A β-sheet that mixes greasy side chains with charged ones poses an awkward problem for a binder, which has to cover the nonpolar patches without stranding the neighboring charges away from water. The site here is such a surface, on the small ribosomal subunit protein bS6 from Actinomycetota, and the binder is a nanobody. Every structure and every shift in binding described below is a computational prediction rather than an experimental observation.

Target: MRPYEIVVILDAHLEEAAVQAVINRTGELLSASGGQLTRADKWGKRRLAYEIDHRSEGYYLLMEVSVEPDAVSELDRSLRLTEGVVRHKIVRMPEHSGARAARPRADEPALAGPEHTE

Starting nanobody: QVQLVESGGGLVQPGGSLRLSCVASGFTGYTISQNWFRQAPGKEREFVAGVLTFFEIYYYADSVKGRFTVSRDDAKNTVYLQMNSLKPEDTGVYYCKREEAERPDDLWGQGTQVTVSS

Here is the predicted structure of the unmutated complex.
């Protein structure tokens, strides 16, 4: 089992029950794979610094989970398929330091550094 | 005690370059975004460039795309703004701004003056 952080931007118009349903479904998926949901923080509505999918606001949700690394792809797929999830990212947590969320380890070339322009 | 300190401003000729730094200290929570704004005399503060920190999504105002680049050095808790091909209309006070998940308000630095004139 390894600790992971999940940051989710949800549609700002979701009712509280729908936000809670995302949390509950994540916990169910983790239980099925022997993992657990160890933290869920509802950070609430925030203005987006730029529009994402024509939205100027999003609802931020933090979850911390303990899961086998080989189950991360299923968790990722579940979030991608969940209505109301605008963006999400799953990152393995650093050991026990108070690391900032600003240090996700993204290996995706299209998101590394500045936006590509001509 | 949390703070942001900008530096690297100055007087430069049109076509020149400057690199601004924003050093952060005292932050212990999750960072949602790190942004640069500027304010010309008699005008409102305007967005320049930034990053959704956890997602590593970088974004730029149309007026600076292709000329300015945001980067980070997480080991130094520093965000940079590389400004190339500077124009007189880029003149102003540049501020860095950081949004933290668990703070009630956004934090701003004190600003650094950039002057582009022949």
């Amino acid at each position: 089992m390894r600790p992971y952080e999940i940051v989710v931007i949800l549609d700002a118009h979701l009712e509280e029950a729908a936000v809670q349903a995302v949390i509950n479904r994540t916990g169910e998926l983790l239980s099925a794979s022997g993992g657990q949901l160890t933290r869920a923080d509802k950070w609430g509505k925030r203005r987006l610094a730029y529009e994402i999918d024509h939205r100027s606001e999003g609802y931020y949700l933090l979850m911390e989970v303990s899961v086998e690394p080989d189950a991360v792809s299923e968790l990722d797929r579940s979030l991608r398929l969940t209505e109301g999830v605008v963006r999400h990212k799953i990152v393995r947590m650093p050991e026990h330091s108070g690391a900032r969320a600003a240090r996700p380890r993204a290996d995706e070339p299209a998101l590394a550094g500045p936006e590509h322009t001509e | 005690q949390v703070q942001l300190v900008e530096s690297g401003g100055g007087l430069v000729q049109p076509g020149g370059s400057l690199r601004l730094s924003c050093v952060a200290s005292g932050f212990t929570g999750y960072t949602i975004s790190q942004n640069w704004f500027r304010q010309a005399p008699g005008k409102e503060r305007e967005f320049v460039a930034g990053v959704l920190t956890f997602f590593e999504i970088y974004y730029y105002a149309d007026s600076v795309k292709g000329r300015f680049t945001v980067s980070r050095d997480d080991a130094k808790n520093t965000v940079y703004l590389q400004m190339n091909s500077l124009k007189p209309e880029d003149t102003g006070v540049y501020y860095c701004k950081r949004e933290e998940a668990e703070r009630p308000d956004d934090l701003w630095g004190q600003g650094t003056q950039v002057t582009v004139s022949s």

Numbering runs sequentially along each chain, with no antibody scheme. In the starting model, the nanobody's CDR1 lays Y30 against target E5, W43 and L62. In CDR2, F54 and F55 cover target V7 and its neighbors, while Y59 meets the target loop at A49 and Y50. CDR3 hydrogen-bonds through its backbone to target R46. Each step alters the incumbent, the leading design at that point, and is compared with it.

## Step 1: I32→Y

I32→Y, in CDR1, is disfavored by the calculation. The isoleucine rests against target R46 and Y60, whereas the tyrosine variant cannot be placed reliably. A large, rigid ring may be too much for this space, though that is only an inference.

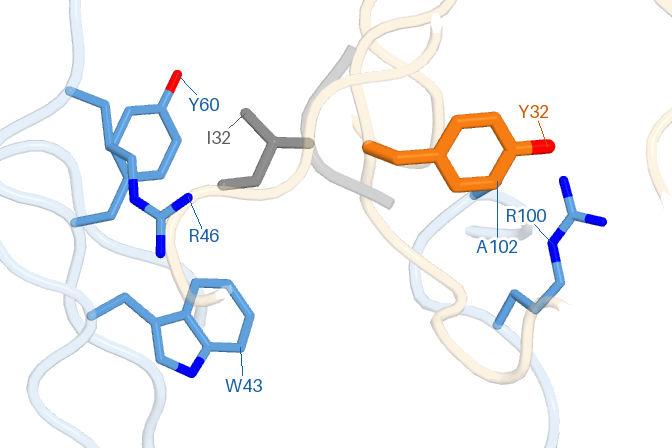
I32→Y, overlaid on the earlier pose near target W43, R46 and Y60, with the old side chain gray, the new one orange and target residues blue. These views use one predicted model apiece and draw its polar contacts as dashes; the discussion ignores those that don't recur across predictions.

## Step 2: I32→L

With I32→L, computed binding goes up. Leucine keeps the contacts with target R46 and Y60 and also reaches W43 as the pose adjusts. It is the same size as isoleucine but branches farther from the backbone, so shape is the likely advantage. This design becomes the incumbent.

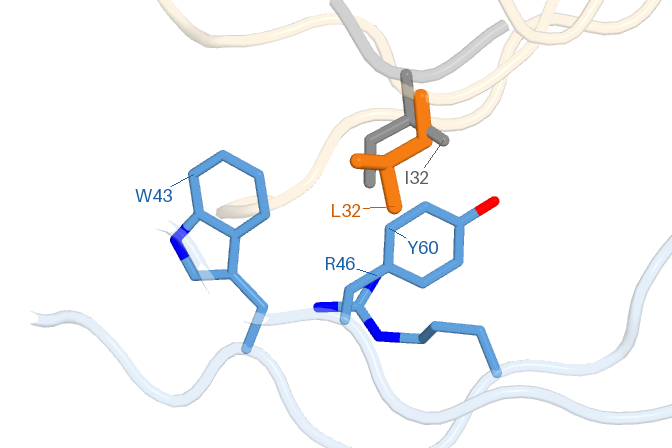
I32→L beside target W43, R46 and Y60.

## Step 3: G26→R + E102→Y

G26→R + E102→Y is predicted to stabilize the complex. Position 26, in CDR1, has no lasting contact before or after. In CDR3, E102 forms a salt bridge with target R39 but sits near the like-charged D41. Tyrosine hydrogen-bonds to both and to target W43, which its ring also touches. A neutral hydroxyl that can donate and accept plausibly suits this mixed patch, although the two changes are not tested separately.

The pose moves, bringing binder Y30 against target R103 and breaking a salt bridge between binder E56 and target K89. Both changes are carried forward.

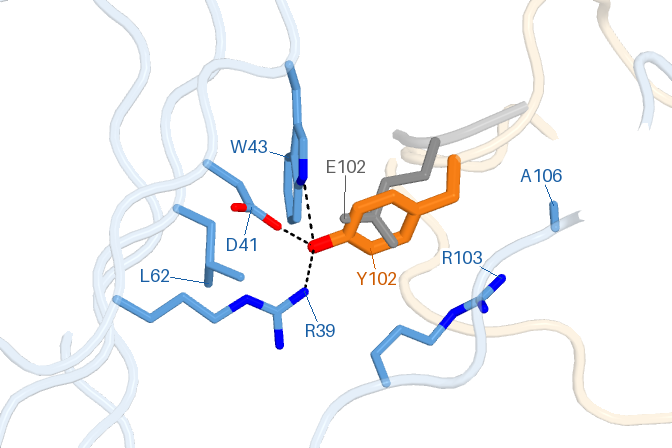
E102→Y near target R39, D41 and W43, with the old binder overlaid on the new pose.

## Step 4: L52→V + F54→E

Predicted affinity decreases sharply with L52→V + F54→E, both in CDR2. In the incumbent, L52 lies against target Y50 and I52, and F54 covers target V7 and W43. The variant has no dependable placement. Shortening one hydrophobic side chain and putting a charge in place of another could each be costly.

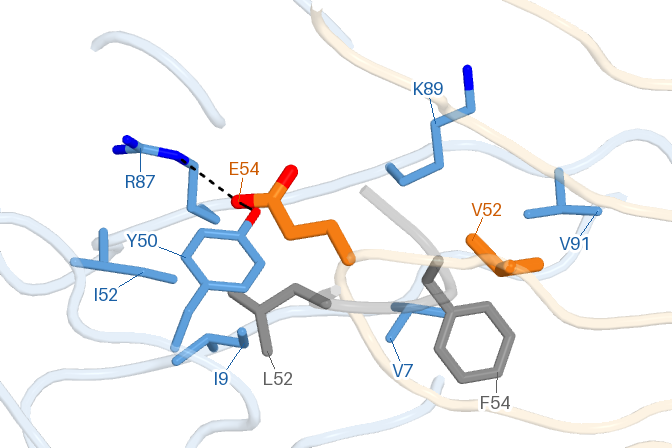
L52→V + F54→E near target V7, Y50, I52 and K89.

## Step 5: P104→E

P104→E, in the nanobody's CDR3, leaves computed binding about level. Neither side chain holds a contact with the target. Framework residue F47 picks up target Y50, to no evident benefit, and the proline stays.

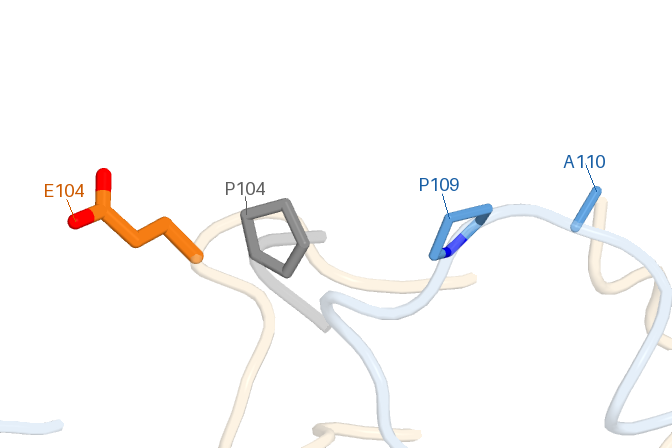
Binder P104→E with target P109 and A110.

## Step 6: Y102→R

The Y102→R variant ranks lower. Arginine forms a salt bridge with target D41 but brings its positive charge close to R39, mirroring the original glutamate's problem. The interactions with target W43 disappear, as does binder Y30's contact with target R103. Either charge at 102 seems to suit one neighbor at the other's expense, so tyrosine remains.

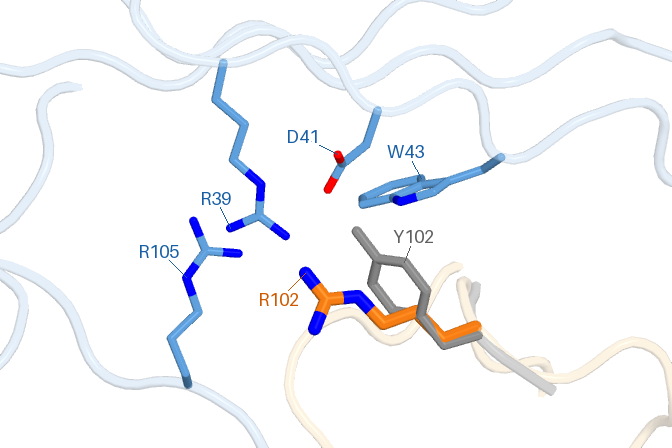
Y102→R near target R39, D41 and W43, with the old binder overlaid on the new pose.

## Step 7: F54→L + Y102→N

F54→L + Y102→N is strongly disfavored by the calculation. Leucine still touches target V7 but no longer W43. Asparagine only grazes W43 and makes none of the tyrosine's hydrogen bonds, perhaps because it is too short. In the shifted pose, binder F47 gains target Y50 and binder Y30 loses target R103. Both changes take cover away from W43, so their costs cannot be separated.

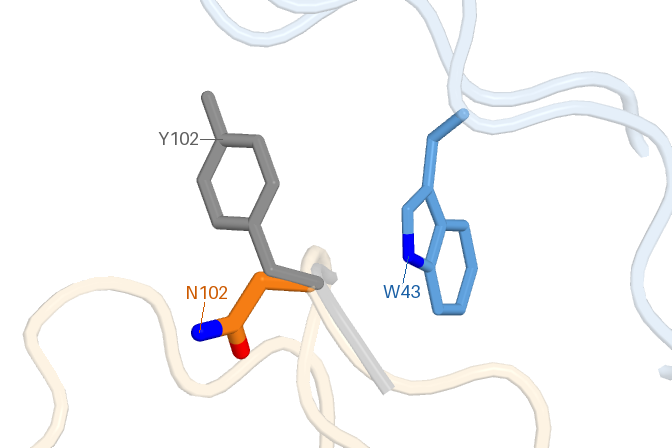
Y102→N beside target W43, with the old binder overlaid on the new pose.

## Step 8: E99→T + Y102→N

Computed binding goes down steeply with E99→T + Y102→N, and no credible pose emerges. E99, in CDR3, only brushes target R47, while Y102 engages R39, D41 and W43. The recurrence of N102 casts suspicion on it, but threonine may contribute too.

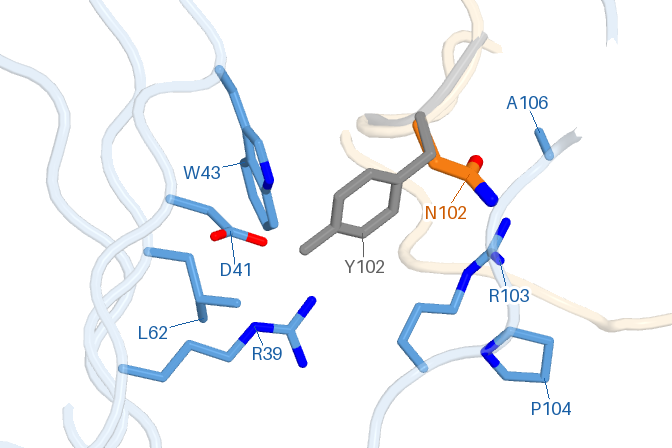
Y102→N, overlaid on the earlier pose near target R39, D41 and W43.

## Step 9: Y30→F + L52→K

Y30→F + L52→K is predicted to destabilize the complex severely. Phenylalanine lacks the hydroxyl with which Y30 can hydrogen-bond to target E5, and lysine brings a charge to the spot where leucine meets target Y50 and I52. Either could matter, but the variant's placement is too uncertain to say more.

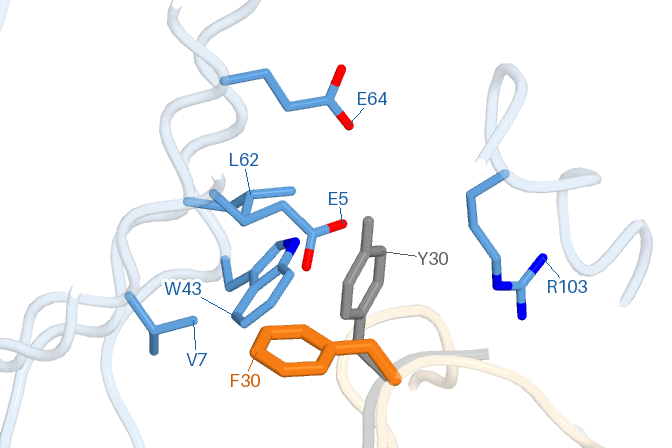
Y30→F, overlaid on the earlier pose near target E5, W43, L62 and E64.

## Step 10: R103→K + P104→K

With R103→K + P104→K in the nanobody's CDR3, predicted affinity hardly moves. Lysine at 103 skims target R46 just as arginine does, and position 104 still has no persistent partner. These side chains appear to matter little, and neither change is kept.

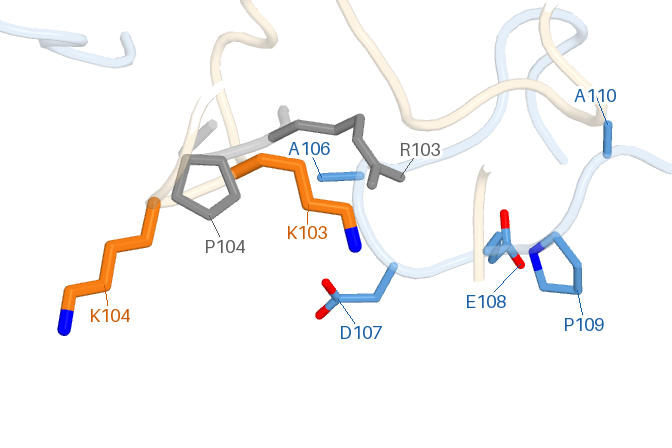
Binder R103→K + P104→K with target residues A106 through A110.

## Step 11: Y59→R + Y102→W

Y59→R + Y102→W ranks far lower. In CDR2, arginine retains the tyrosine's contact with target Y50 but loses A49. Tryptophan at 102 lies against target D41 and W43 without the former hydrogen bonds, and the pose shifts binder Y30 off target R103. A ring alone may not be enough at 102, though R59 could share the blame.

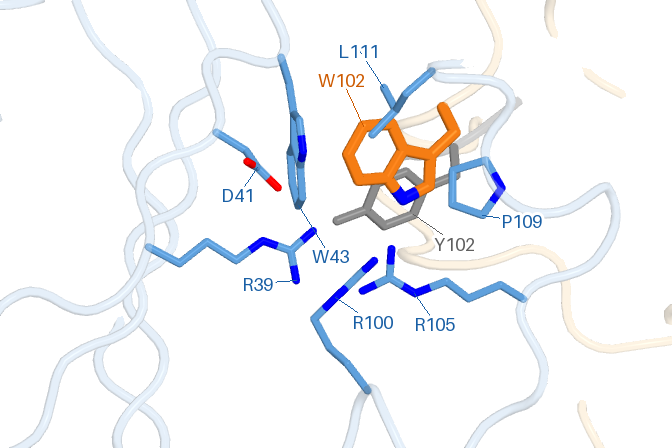
Y102→W near target R39, D41 and W43.

## Step 12: L52→F + F55→Y

The calculation heavily disfavors L52→F + F55→Y and finds no convincing pose. In the incumbent, F55 nestles among target V7, I9, R87, H88 and K89, where an added hydroxyl might lack room or a partner. Phenylalanine at 52 might likewise crowd target Y50 and I52.

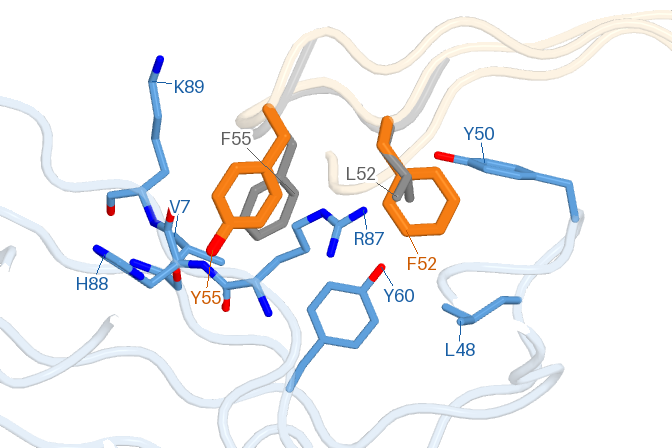
L52→F + F55→Y, overlaid on the earlier pose near target V7, Y50, R87, H88 and K89.

## Step 13: I57→E + E99→D

Predicted affinity increases with I57→E + E99→D. Position 57, in CDR2, trades a nonpolar contact with target Y50 for a salt bridge with R87. Position 99 goes from brushing target R47 to forming a salt bridge with R46, despite the shorter side chain. As the pose shifts, framework residues F37 and F47 settle against target A49 and Y50, respectively.

Pairing acids with these arginines is a plausible explanation, though each change's share is unknown. Both enter the incumbent.

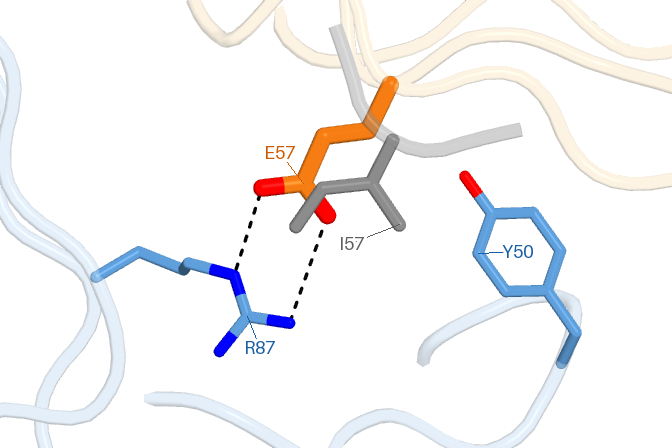
I57→E with target Y50 and R87.

## Step 14: R26→Q

R26→Q makes no appreciable difference to computed binding. Arginine barely reaches target H116, and glutamine has no steady partner. The pose shifts: binder G29 and Y30 gain target R100 and binder Y102 gains target P104, while Y30 loses target L62 and Y102 its hydrogen bond to target R39. These exchanges may cancel out. R26 stays, though its charge seems dispensable.

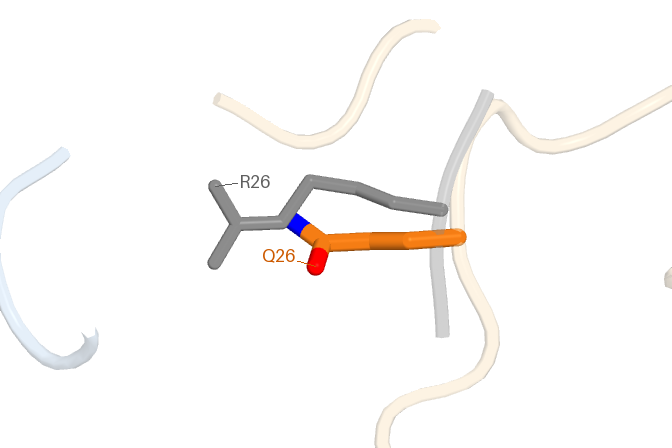
R26→Q, with the old binder overlaid on the new pose and no target residue close enough to draw.

## Step 15: N35→V + F54→P

N35→V + F54→P ranks about even with the incumbent. At the end of CDR1, valine rests on target A49, where asparagine only grazes A49 and Y50. Proline keeps target V7 but gives up W43. In the altered pose, binder F37 and F47 lose target A49, and binder L52 loses a backbone hydrogen bond to target Y50.

The contacts do not explain why this is tolerated, but a ring as large as phenylalanine's is evidently not essential at 54 in this combination. Neither change is adopted.

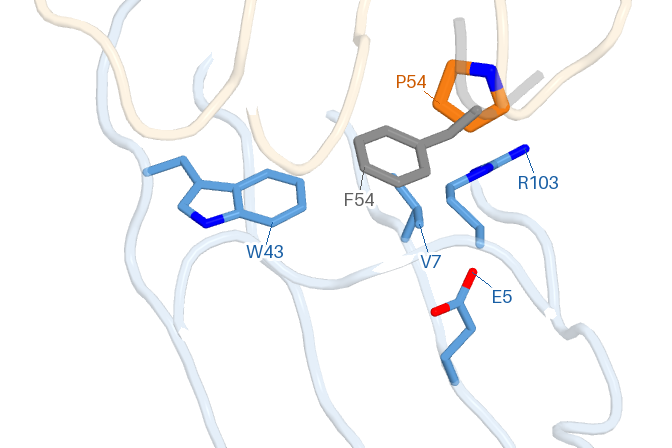
F54→P near target E5, V7 and W43.

## Step 16: N35→I

Computed binding goes down with N35→I. Like valine, isoleucine contacts target A49, while binder F37 loses that residue and binder L52 loses its backbone bond to target Y50. Binder F54 gains a backbone bond to target K89. The extra bulk may be unwelcome, but the same losses occur without penalty in step 15, so the cause is unclear.

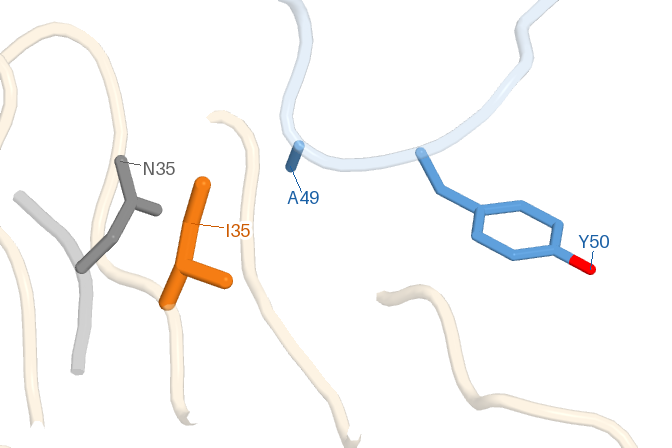
N35→I beside target A49 and Y50.

## Step 17: R26→Y + T28→H

R26→Y + T28→H, both in CDR1, has little predicted effect on stability. Tyrosine loses the arginine's glancing contact with target H116. Histidine reaches target R100 in a shifted pose, where threonine has no regular partner. This contact near the target's tail brings no net gain, and the incumbent stands.

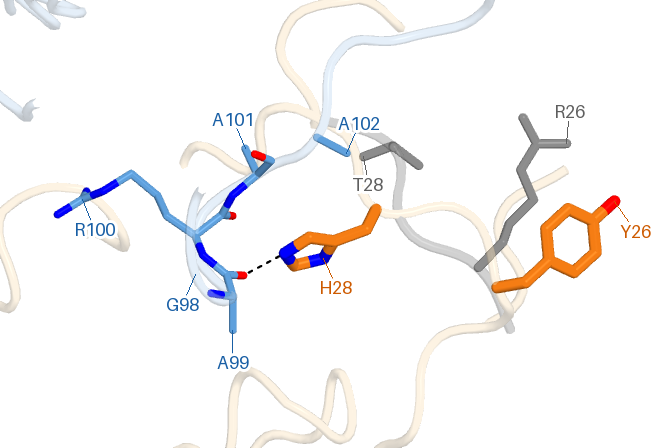
R26→Y + T28→H near target G98 through A102, with the old binder overlaid on the new pose.

## Step 18: L52→G + D99→E

Predicted affinity decreases greatly with L52→G + D99→E. Glycine keeps only a faint contact with target Y50, losing the backbone hydrogen bond and the contact with target I52. Glutamate gives up the salt bridge to target R46 and goes back to skimming R47. The pose moves, with binder F37 leaving target A49 and binder F54 gaining a backbone bond to target K89. Lost packing and lost charge pairing could both contribute.

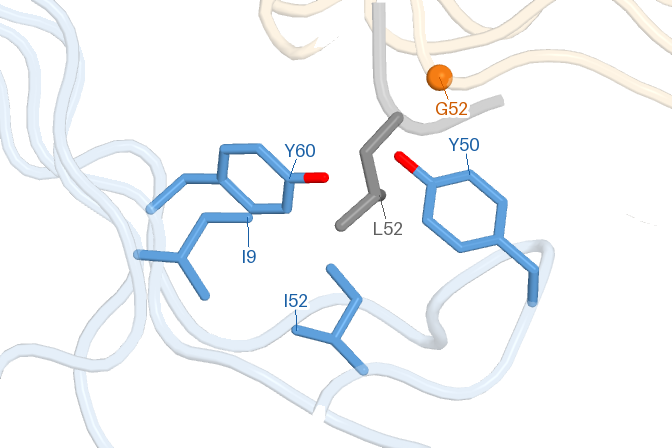
L52→G near target I9, Y50, I52 and Y60.

## Step 19: E57→N

E57→N is predicted to destabilize the complex. Glutamate lies along target R87 and forms a salt bridge with it, while the shorter, neutral asparagine hardly reaches it. The pose shifts, and binder L52 loses its backbone bond to target Y50. This single change supports the idea that reach and negative charge matter at 57, and glutamate stays.

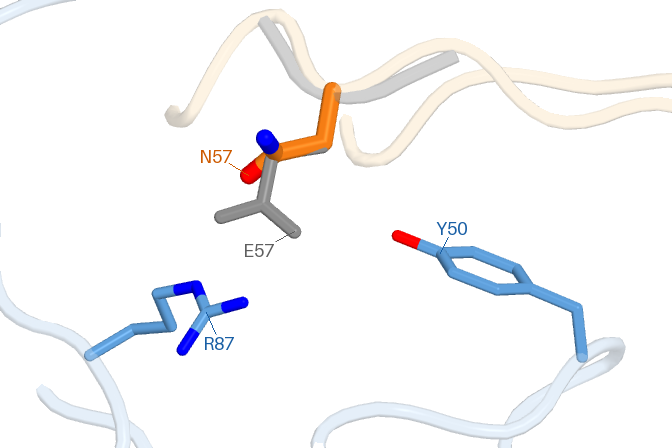
E57→N near target Y50 and R87, with the old binder overlaid on the new pose.

## What the target asks for

The best design overall is the one from step 13, carrying G26→R + I32→L + I57→E + E99→D + E102→Y. It ranks far higher than the starting nanobody, and its interface is predicted with confidence.

Final nanobody: QVQLVESGGGLVQPGGSLRLSCVASRFTGYTLSQNWFRQAPGKEREFVAGVLTFFEEYYYADSVKGRFTVSRDDAKNTVYLQMNSLKPEDTGVYYCKRDEAYRPDDLWGQGTQVTVSS

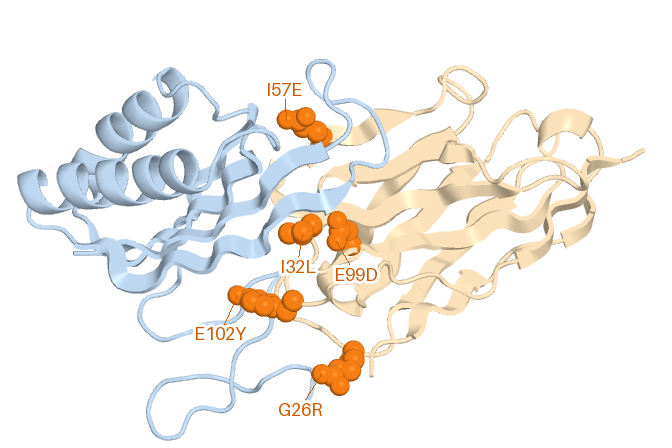
The final complex, with the target pale blue, the binder pale orange and the side chains that differ from the start as orange spheres.

The predictions favor surrounding target W43 with well-fitted side chains. Binder position 32 prefers leucine to isoleucine or tyrosine. Position 102 does best with tyrosine, which combines a ring for W43 with neutral hydrogen bonding to target R39 and D41. They also favor acids facing target arginines: binder E57 at R87 and, on evidence from paired changes only, binder D99 at R46, which CDR3's backbone holds as well.

The rest of the modelled interface is largely hydrophobic and aromatic. Binder L52, Y59, F37 and F47 cover the target's A49 to I52 loop, F54 and F55 cover target V7, and Y30 lies against target E5, W43 and L62. Every variant altering binder 30, 52, 55 or 59 ranks far lower, always with a second change present, so keeping those residues is the cautious choice.

The calculations argue against a charge at binder 102, a bulky ring at 32, isoleucine at 35 and asparagine at 57. The changes tried at binder 26, 28, 103 and 104 offer little, since the predicted binding appears to rest on the sheet and its neighboring loop.